Client: The target is a DUF1858 domain-containing protein from a Candidatus Pacearchaeota archaeon: MVGKLITKDTILMEAIEKYPGIAVVLTGYGLHCVGCHFSNMDTIKSGAKIHGLSDEEIEFMLKDVNKIALESVKNKKLDE

The starting antibody Fv, numbered sequentially along each chain, is: VH: EVQLVESGGGLIQPGGSLRLSCAASGLTVSSYRMHWVRQAPGKGLEWVSVLTQGGDTYYADSVKGRFTISRNNSKNTLYLQMNSLRAEDTAIYYCAREKPFALDSWGQGTLVTVSS VL: DIQMTQSPSSVSASVGDRVTITCRASQGFLHRSAWYQQKPGKAPQLLIYAVDYLQSGVPPRFSGSGSGTDFTLTITSLQPEDFASYYCQQGLGNFGFTFGGGTKVEIK

Co-folded model of the target and the binder:
Amino acid sequence: MVGKLITKDTILMEAIEKYPGIAVVLTGYGLHCVGCHFSNMDTIKSGAKIHGLSDEEIEFMLKDVNKIALESVKNKKLDE
Amino acid sequence: EVQLVESGGGLIQPGGSLRLSCAASGLTVSSYRMHWVRQAPGKGLEWVSVLTQGGDTYYADSVKGRFTISRNNSKNTLYLQMNSLRAEDTAIYYCAREKPFALDSWGQGTLVTVSS
Amino acid sequence: DIQMTQSPSSVSASVGDRVTITCRASQGFLHRSAWYQQKPGKAPQLLIYAVDYLQSGVPPRFSGSGSGTDFTLTITSLQPEDFASYYCQQGLGNFGFTFGGGTKVEIK
Repeated sequence: MVGKLITKDTILMEAIEKYPGIAVVLTGYGLHCVGCHFSNMDTIKSGAKIHGLSDEEIEFMLKDVNKIALESVKNKKLDE
Repeated sequence: EVQLVESGGGLIQPGGSLRLSCAASGLTVSSYRMHWVRQAPGKGLEWVSVLTQGGDTYYADSVKGRFTISRNNSKNTLYLQMNSLRAEDTAIYYCAREKPFALDSWGQGTLVTVSS
Repeated sequence: DIQMTQSPSSVSASVGDRVTITCRASQGFLHRSAWYQQKPGKAPQLLIYAVDYLQSGVPPRFSGSGSGTDFTLTITSLQPEDFASYYCQQGLGNFGFTFGGGTKVEIK
């Protein structure tokens, strides 16, 4: 829970909606098709697998994605 | 135990064509993202192309439209077809296997010289 | 487009010295980063991947770190076999890569 807002099982499009800043990170991992070729039911894992990422590579991507998501949450709390 | 052996380099005139081969052992080329990287004499590394497990291809802007990456799974061999060669394509060409976002296995390279 | 700046371009050092090489990328995909060593006449060899993961067989005097768009390679207690060229790598907005310009580590 702490340090991980997004998992391999999170719905891809829901994650992008909640944390819009992660879309740039996903593109950097070769997911250029974010929003174009994914169904609304694709998870992070299923979307990444379509683009040829291994389980280990997905975990590396999630580290960068969660860093952005956590920064987003912390910035909101500071503004309050 | 992974070995990648490039061949097919040589001297060619500008405008000419060459096909490079990369014979692999200890890995199955269709199971990994496979790359070509080149290095001009005395210069740094330049990424050239990648072929994904699913058959998608990507190229550096400097070679797009002239070079084609491909594989033959039954021969376990990666290829780089190079057309419309230019002097600036002169380099040692390496093939490499990608594993967790890094090139962990490299061949020893094959020299391509493009000169009149 | 990912822009890469690797510094320094060269360093003169003695056996036993600490050497730090830095790369700055225009975008922060730290876990798509890597460091390579290349000796004259040889192919590059992977040292560090995904910021700070040591490739199998690489001595522990090599280490990596990174924050934001900056990542570094550190060699503690430089050895004679470490005099070589070093290249950083970062991912492009596809499955391609881009390399830093290189750093030549020379004996003083």

Consultant: All structures and effects here come from a structure prediction model, with no binding measured.

Client: What does VL L30S do?

Consultant: The leucine only grazes target D64. With serine, predicted binding is reduced, and the model cannot place the antibody with confidence, so there are no reliable new contacts to read. The leucine may support its loop, but that is a guess. The starting design remains the baseline.

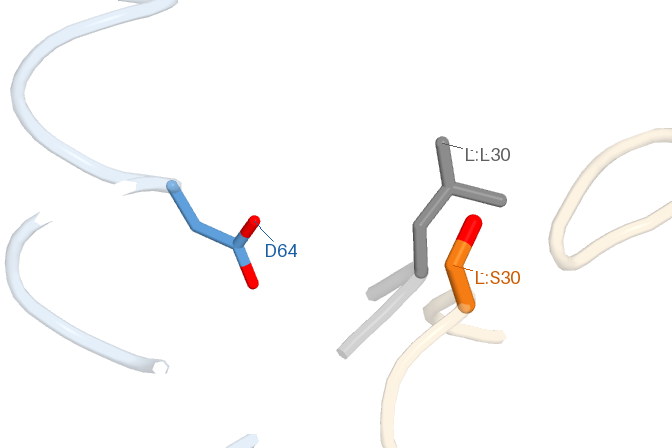
VL L30S is shown near target D64, with the old side chain gray, the new one orange and target residues blue. Throughout, dashed lines are the polar contacts of just the one model drawn; the text goes by what most predictions agree on, which may be fewer bonds.

Client: What about VH Q53N + G54R?

Consultant: VH Q53 hydrogen-bonds to the backbone of target G52, while VH G54 has no lasting contact. Predicted binding is improved, and this mutant becomes the baseline. The asparagine keeps the G52 bond, and the arginine bonds to the target's I50 backbone and lies against I50, H51 and G52. That added reach may outweigh the loss of bonds from VH R33 to target G52 and VL G93 to target H32, though neither replacement can take the credit alone.

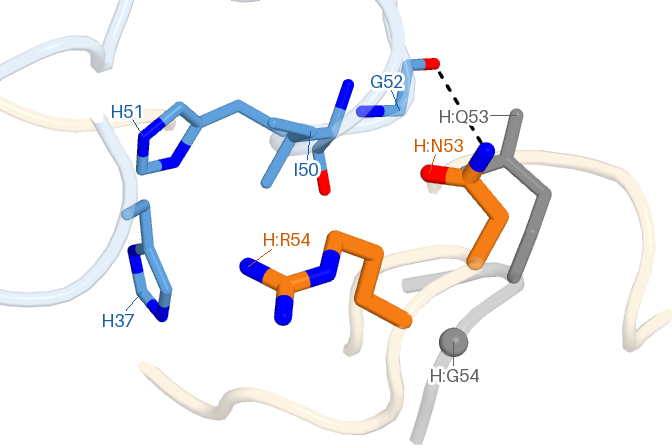
VH Q53N + G54R is shown with target H37, I50, H51 and G52.

Client: And VL L30I?

Consultant: In this baseline, the backbone of VL L30 hydrogen-bonds to target D64. The replacement leaves predicted binding reduced. Isoleucine merely brushes D64, and VH N53 loses its bond to target G52. Branching so near the backbone may shift the loop. As with serine, leucine is the better fit and stays.

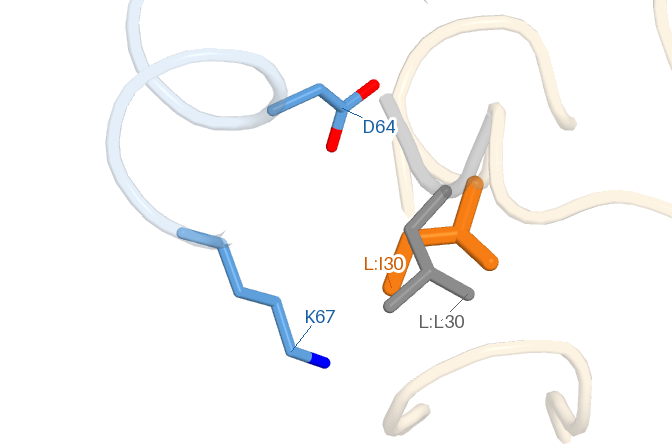
VL L30I appears beside target D64 and K67.

Client: How does VL L92F fare?

Consultant: The leucine makes only faint contact with target G28. Predicted binding is improved, so the baseline takes on the phenylalanine. Its ring rests on G28, where the lack of a side chain probably leaves room for a flat group. VL G93 gains a backbone-to-backbone bond with G28, and VL F29 reaches target V24 and D64. These gains seem to outweigh lost contacts between VL L30, Y53 and F95 and target D64, K63 and G30, respectively.

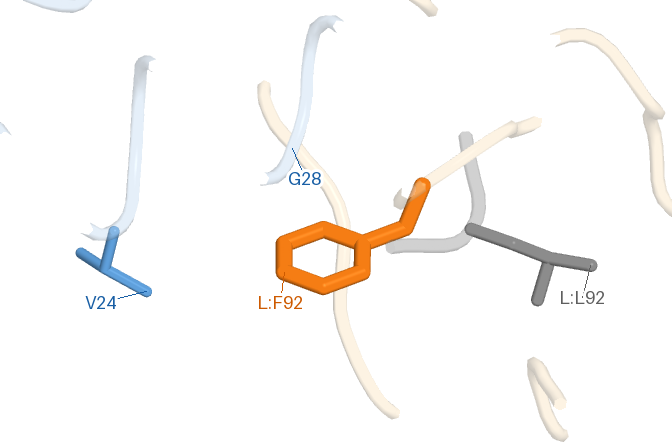
VL L92F is drawn with target V24 and G28.

Client: What happens with VL G93P?

Consultant: The glycine's backbone hydrogen-bonds to the target's G28 backbone and to H32. With proline, predicted binding is reduced. The ring sits against G28, but the hydrogen bonds disappear, and VL F92 no longer rests there. Proline has no backbone NH and restricts the loop's shape, either of which could be responsible. Glycine stays.

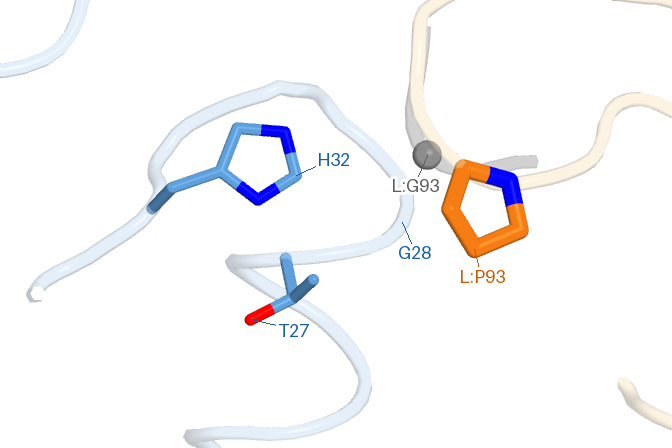
VL G93P is shown with target T27, G28 and H32.

Client: And VL Y53W?

Consultant: The tyrosine lies against target F60. Predicted binding is essentially unchanged. Tryptophan makes the same contact, so the larger ring appears to fit without adding anything. The baseline keeps tyrosine.

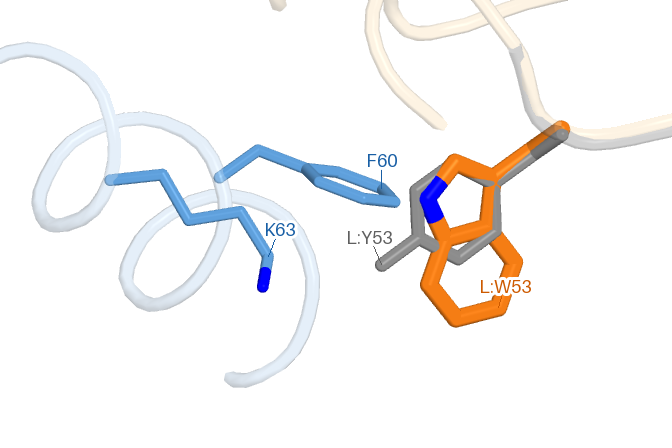
VL Y53W appears next to target F60 and K63.

Client: What of VH E98N + VL Y49L?

Consultant: VH E98 sits near the like charge of target E57, and the framework residue VL Y49 leans on target F60. Together, the replacements leave predicted binding reduced, and neither is kept. The asparagine removes the like charge but hardly reaches E57, while leucine still touches F60. Losing the tyrosine ring may cost more than easing the repulsion gains, but this mutant cannot separate the effects.

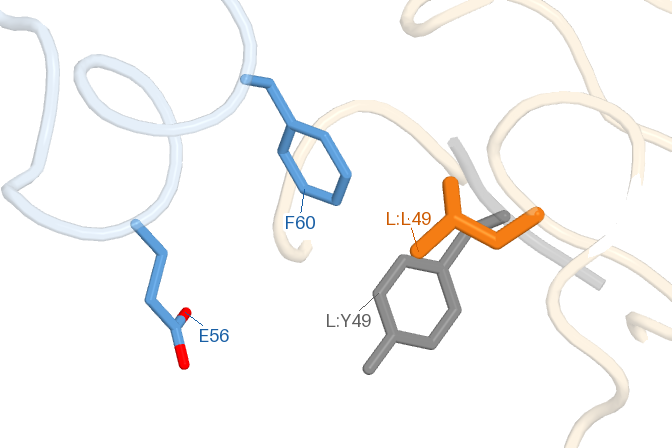
VL Y49L is shown with target E56 and F60.

Client: How about VL F92I + G93D?

Consultant: VL F92 covers target G28, and the VL G93 backbone bonds to target G28 and H32. Predicted binding is reduced. Isoleucine only skims G28, and aspartate only skims T27 and G28, without the glycine's bonds. New contacts elsewhere, including a bond from VL N94 to target H32, do not compensate. The loop probably loses its close fit, through either replacement or both, and the baseline stands.

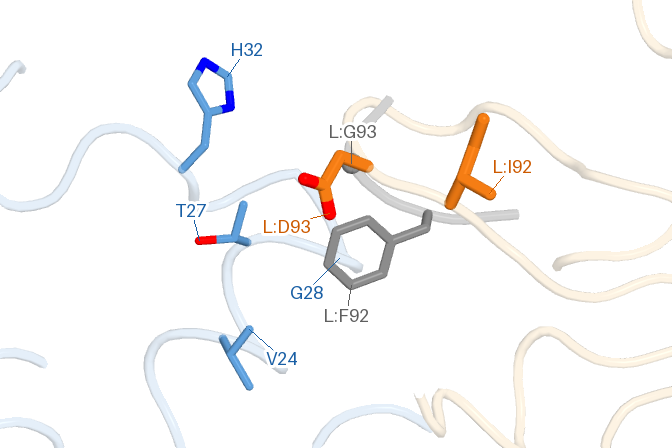
VL F92I + G93D is drawn with target V24, T27, G28 and H32.

Client: What does VH F101Y give?

Consultant: The phenylalanine nestles against target Y29, L53 and E57. Adding the hydroxyl leaves predicted binding reduced. Tyrosine hydrogen-bonds to E57 and touches Y29 and F60, but loses L53. VL F95 also loses target L53, and VL G93 its bond to target H32. The new polar contact seems a poor trade for that hydrophobic packing, so phenylalanine remains.

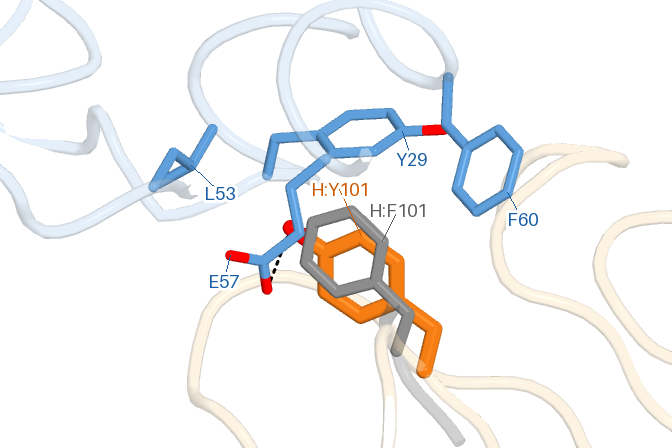
VH F101Y is shown among target Y29, L53, E57 and F60.

Client: And VL Y49H, this time as a single replacement?

Consultant: The tyrosine rests on target F60. For this mutant, predicted binding is reduced. Histidine still meets F60, and VL Y53 regains its bond to target K63, while VL F29 loses target D64. The contacts give no clear explanation, though a smaller, more polar ring may cover F60 less well. Tyrosine is retained.

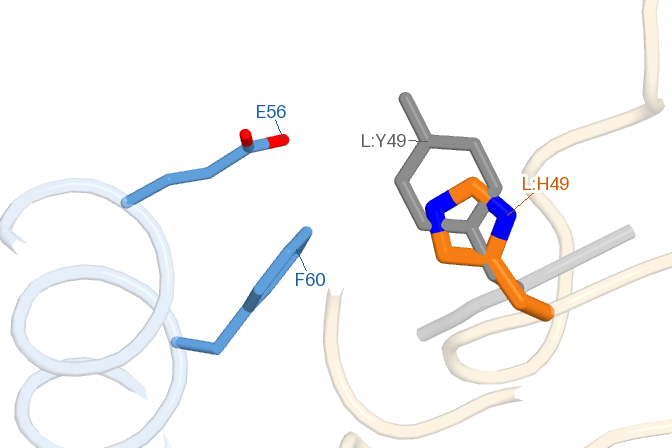
VL Y49H appears with target E56 and F60.

Client: What about VL G93L?

Consultant: The baseline glycine has its backbone bonds to target G28 and H32. Leucine leaves predicted binding reduced and is not adopted. It touches target T27, but those bonds vanish and VL F92 comes off G28. Unlike proline, leucine has a backbone NH, so the likelier common cause is that glycine's small size or flexibility lets the loop approach closely.

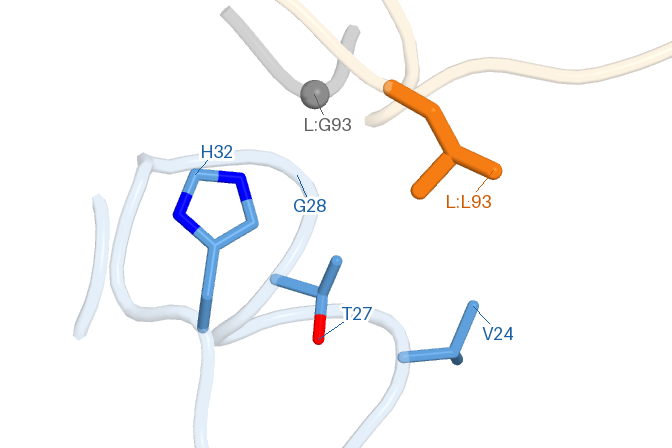
VL G93L is drawn with target V24, T27, G28 and H32.

Client: How does VL Y53H + G91K do?

Consultant: VL Y53 lies on target F60, and VL G91 just brushes target G28. Predicted binding is reduced, so the baseline holds. Histidine only grazes F60 and K63, and lysine finds no steady partner. VL H31 loses its backbone bond to target D64, and VL F95 loses target L53. Thinner cover of F60 or a disturbed loop around the lysine could each account for it.

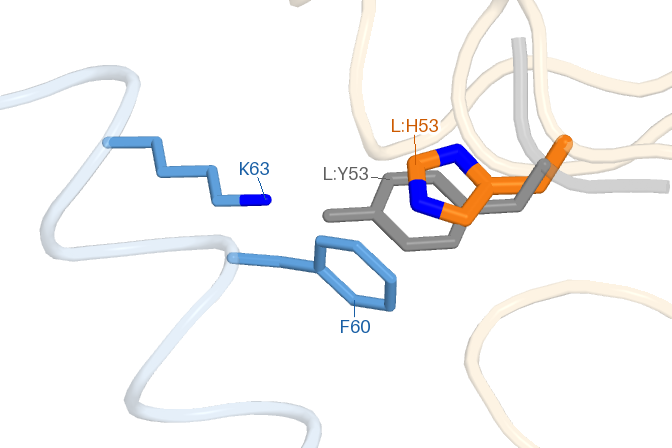
VL Y53H is shown beside target F60 and K63.

Client: And VH P100N?

Consultant: The proline sits against target E56 and F60. Here predicted binding is improved by a large margin, and the mutant becomes the baseline. Asparagine keeps that packing and adds a hydrogen bond from its backbone to target E57. Removing proline frees a backbone NH, a natural partner for a carboxylate, so the gain may owe more to the backbone than to asparagine itself.

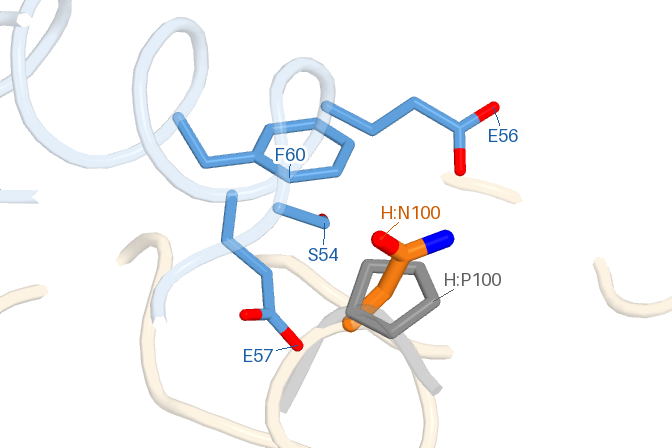
VH P100N is drawn with target S54, E56, E57 and F60.

Client: What happens with VH F101M?

Consultant: The ring still contacts target Y29, L53 and E57. With methionine, predicted binding is reduced. It touches the same residues and adds a backbone bond to E57, although VL F29 loses target Y29. Taken with the tyrosine mutant, this suggests that the site prefers a rigid, wholly nonpolar ring. Phenylalanine stays.

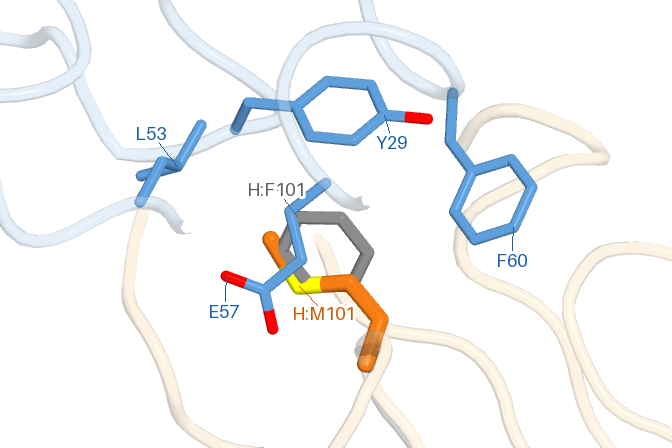
VH F101M appears among target Y29, L53, E57 and F60.

Client: What about VH R54I?

Consultant: The arginine bonds to the backbone of target I50 and lies along H51 and G52. The replacement leaves predicted binding about unchanged. Isoleucine keeps only the H51 contact, which suggests that neither the positive charge nor the I50 bond is essential. Arginine remains in the baseline.

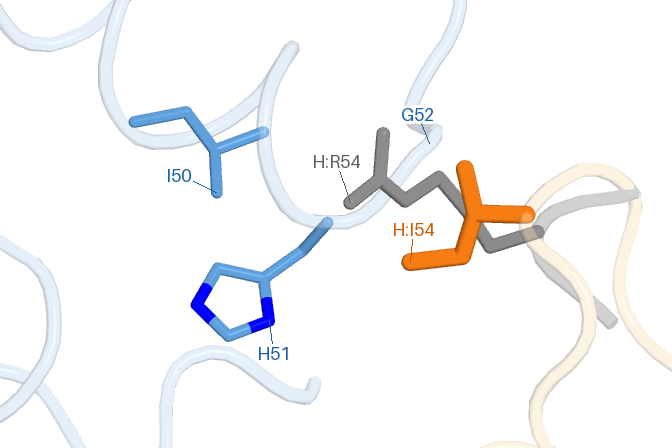
VH R54I is shown with target I50, H51 and G52.

Client: And VL A50E + N94S?

Consultant: VL A50 touches target F60, and VL N94 has slight contact with target H32. Predicted binding is reduced, and the pair is dropped. Glutamate keeps F60 and bonds to target Y29, but comes close to the like charge of target D64. Serine still only grazes H32. VL F29 loses target Y29 and D64, and VL H31 loses target F60. Repulsion is a plausible cause, though serine's share is unknown.

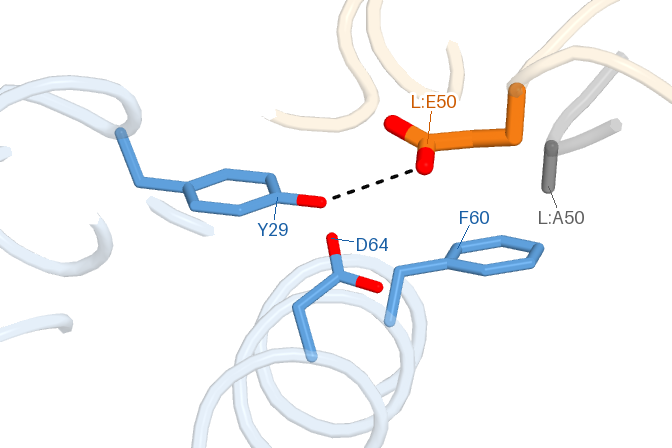
VL A50E is drawn with target Y29, F60 and D64.

Client: Which design is best overall?

Consultant: The one carrying VH Q53N + G54R + P100N and VL L92F. Its predicted binding is greatly improved over the start, and its interface is modelled with confidence: VH: EVQLVESGGGLIQPGGSLRLSCAASGLTVSSYRMHWVRQAPGKGLEWVSVLTNRGDTYYADSVKGRFTISRNNSKNTLYLQMNSLRAEDTAIYYCAREKNFALDSWGQGTLVTVSS VL: DIQMTQSPSSVSASVGDRVTITCRASQGFLHRSAWYQQKPGKAPQLLIYAVDYLQSGVPPRFSGSGSGTDFTLTITSLQPEDFASYYCQQGFGNFGFTFGGGTKVEIK

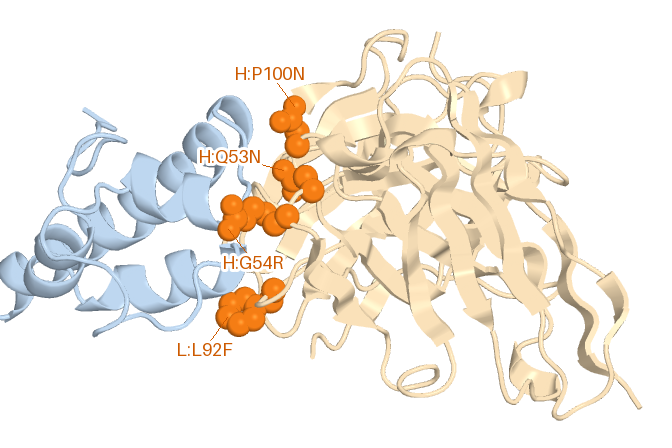
The whole final complex is shown with the target pale blue, the binder pale orange and the side chains that differ from the start as orange spheres.

Client: So what does this target want from a binder?

Consultant: The predictions favor nonpolar packing, much of it aromatic, combined with backbone hydrogen bonds. Target Y29 and L53 suit phenylalanine at VH 101. The V24 and G28 patch suits phenylalanine at VL 92, with VL F29 alongside and glycine at VL 93 for a close approach. Target F60 is covered by tyrosine at VL 49, alanine at VL 50, and tyrosine or tryptophan at VL 53.

Target E57 takes a salt bridge from VH R33 and a backbone bond from VH N100, the position of the largest predicted gain. VL H31 bonds to target D64 and VL R32 to the G28 backbone, though neither is varied here. VH N53 bonds to the target's G52 backbone, while VH 54 accepts arginine or isoleucine against target H51.

The predictions disfavor proline at VH 100, proline or leucine at VL 93, histidine at VL 49, serine or isoleucine at VL 30, and probably an added acid near target D64. At VH 101, they favor keeping the plain phenyl ring even over replacements that add a hydrogen bond.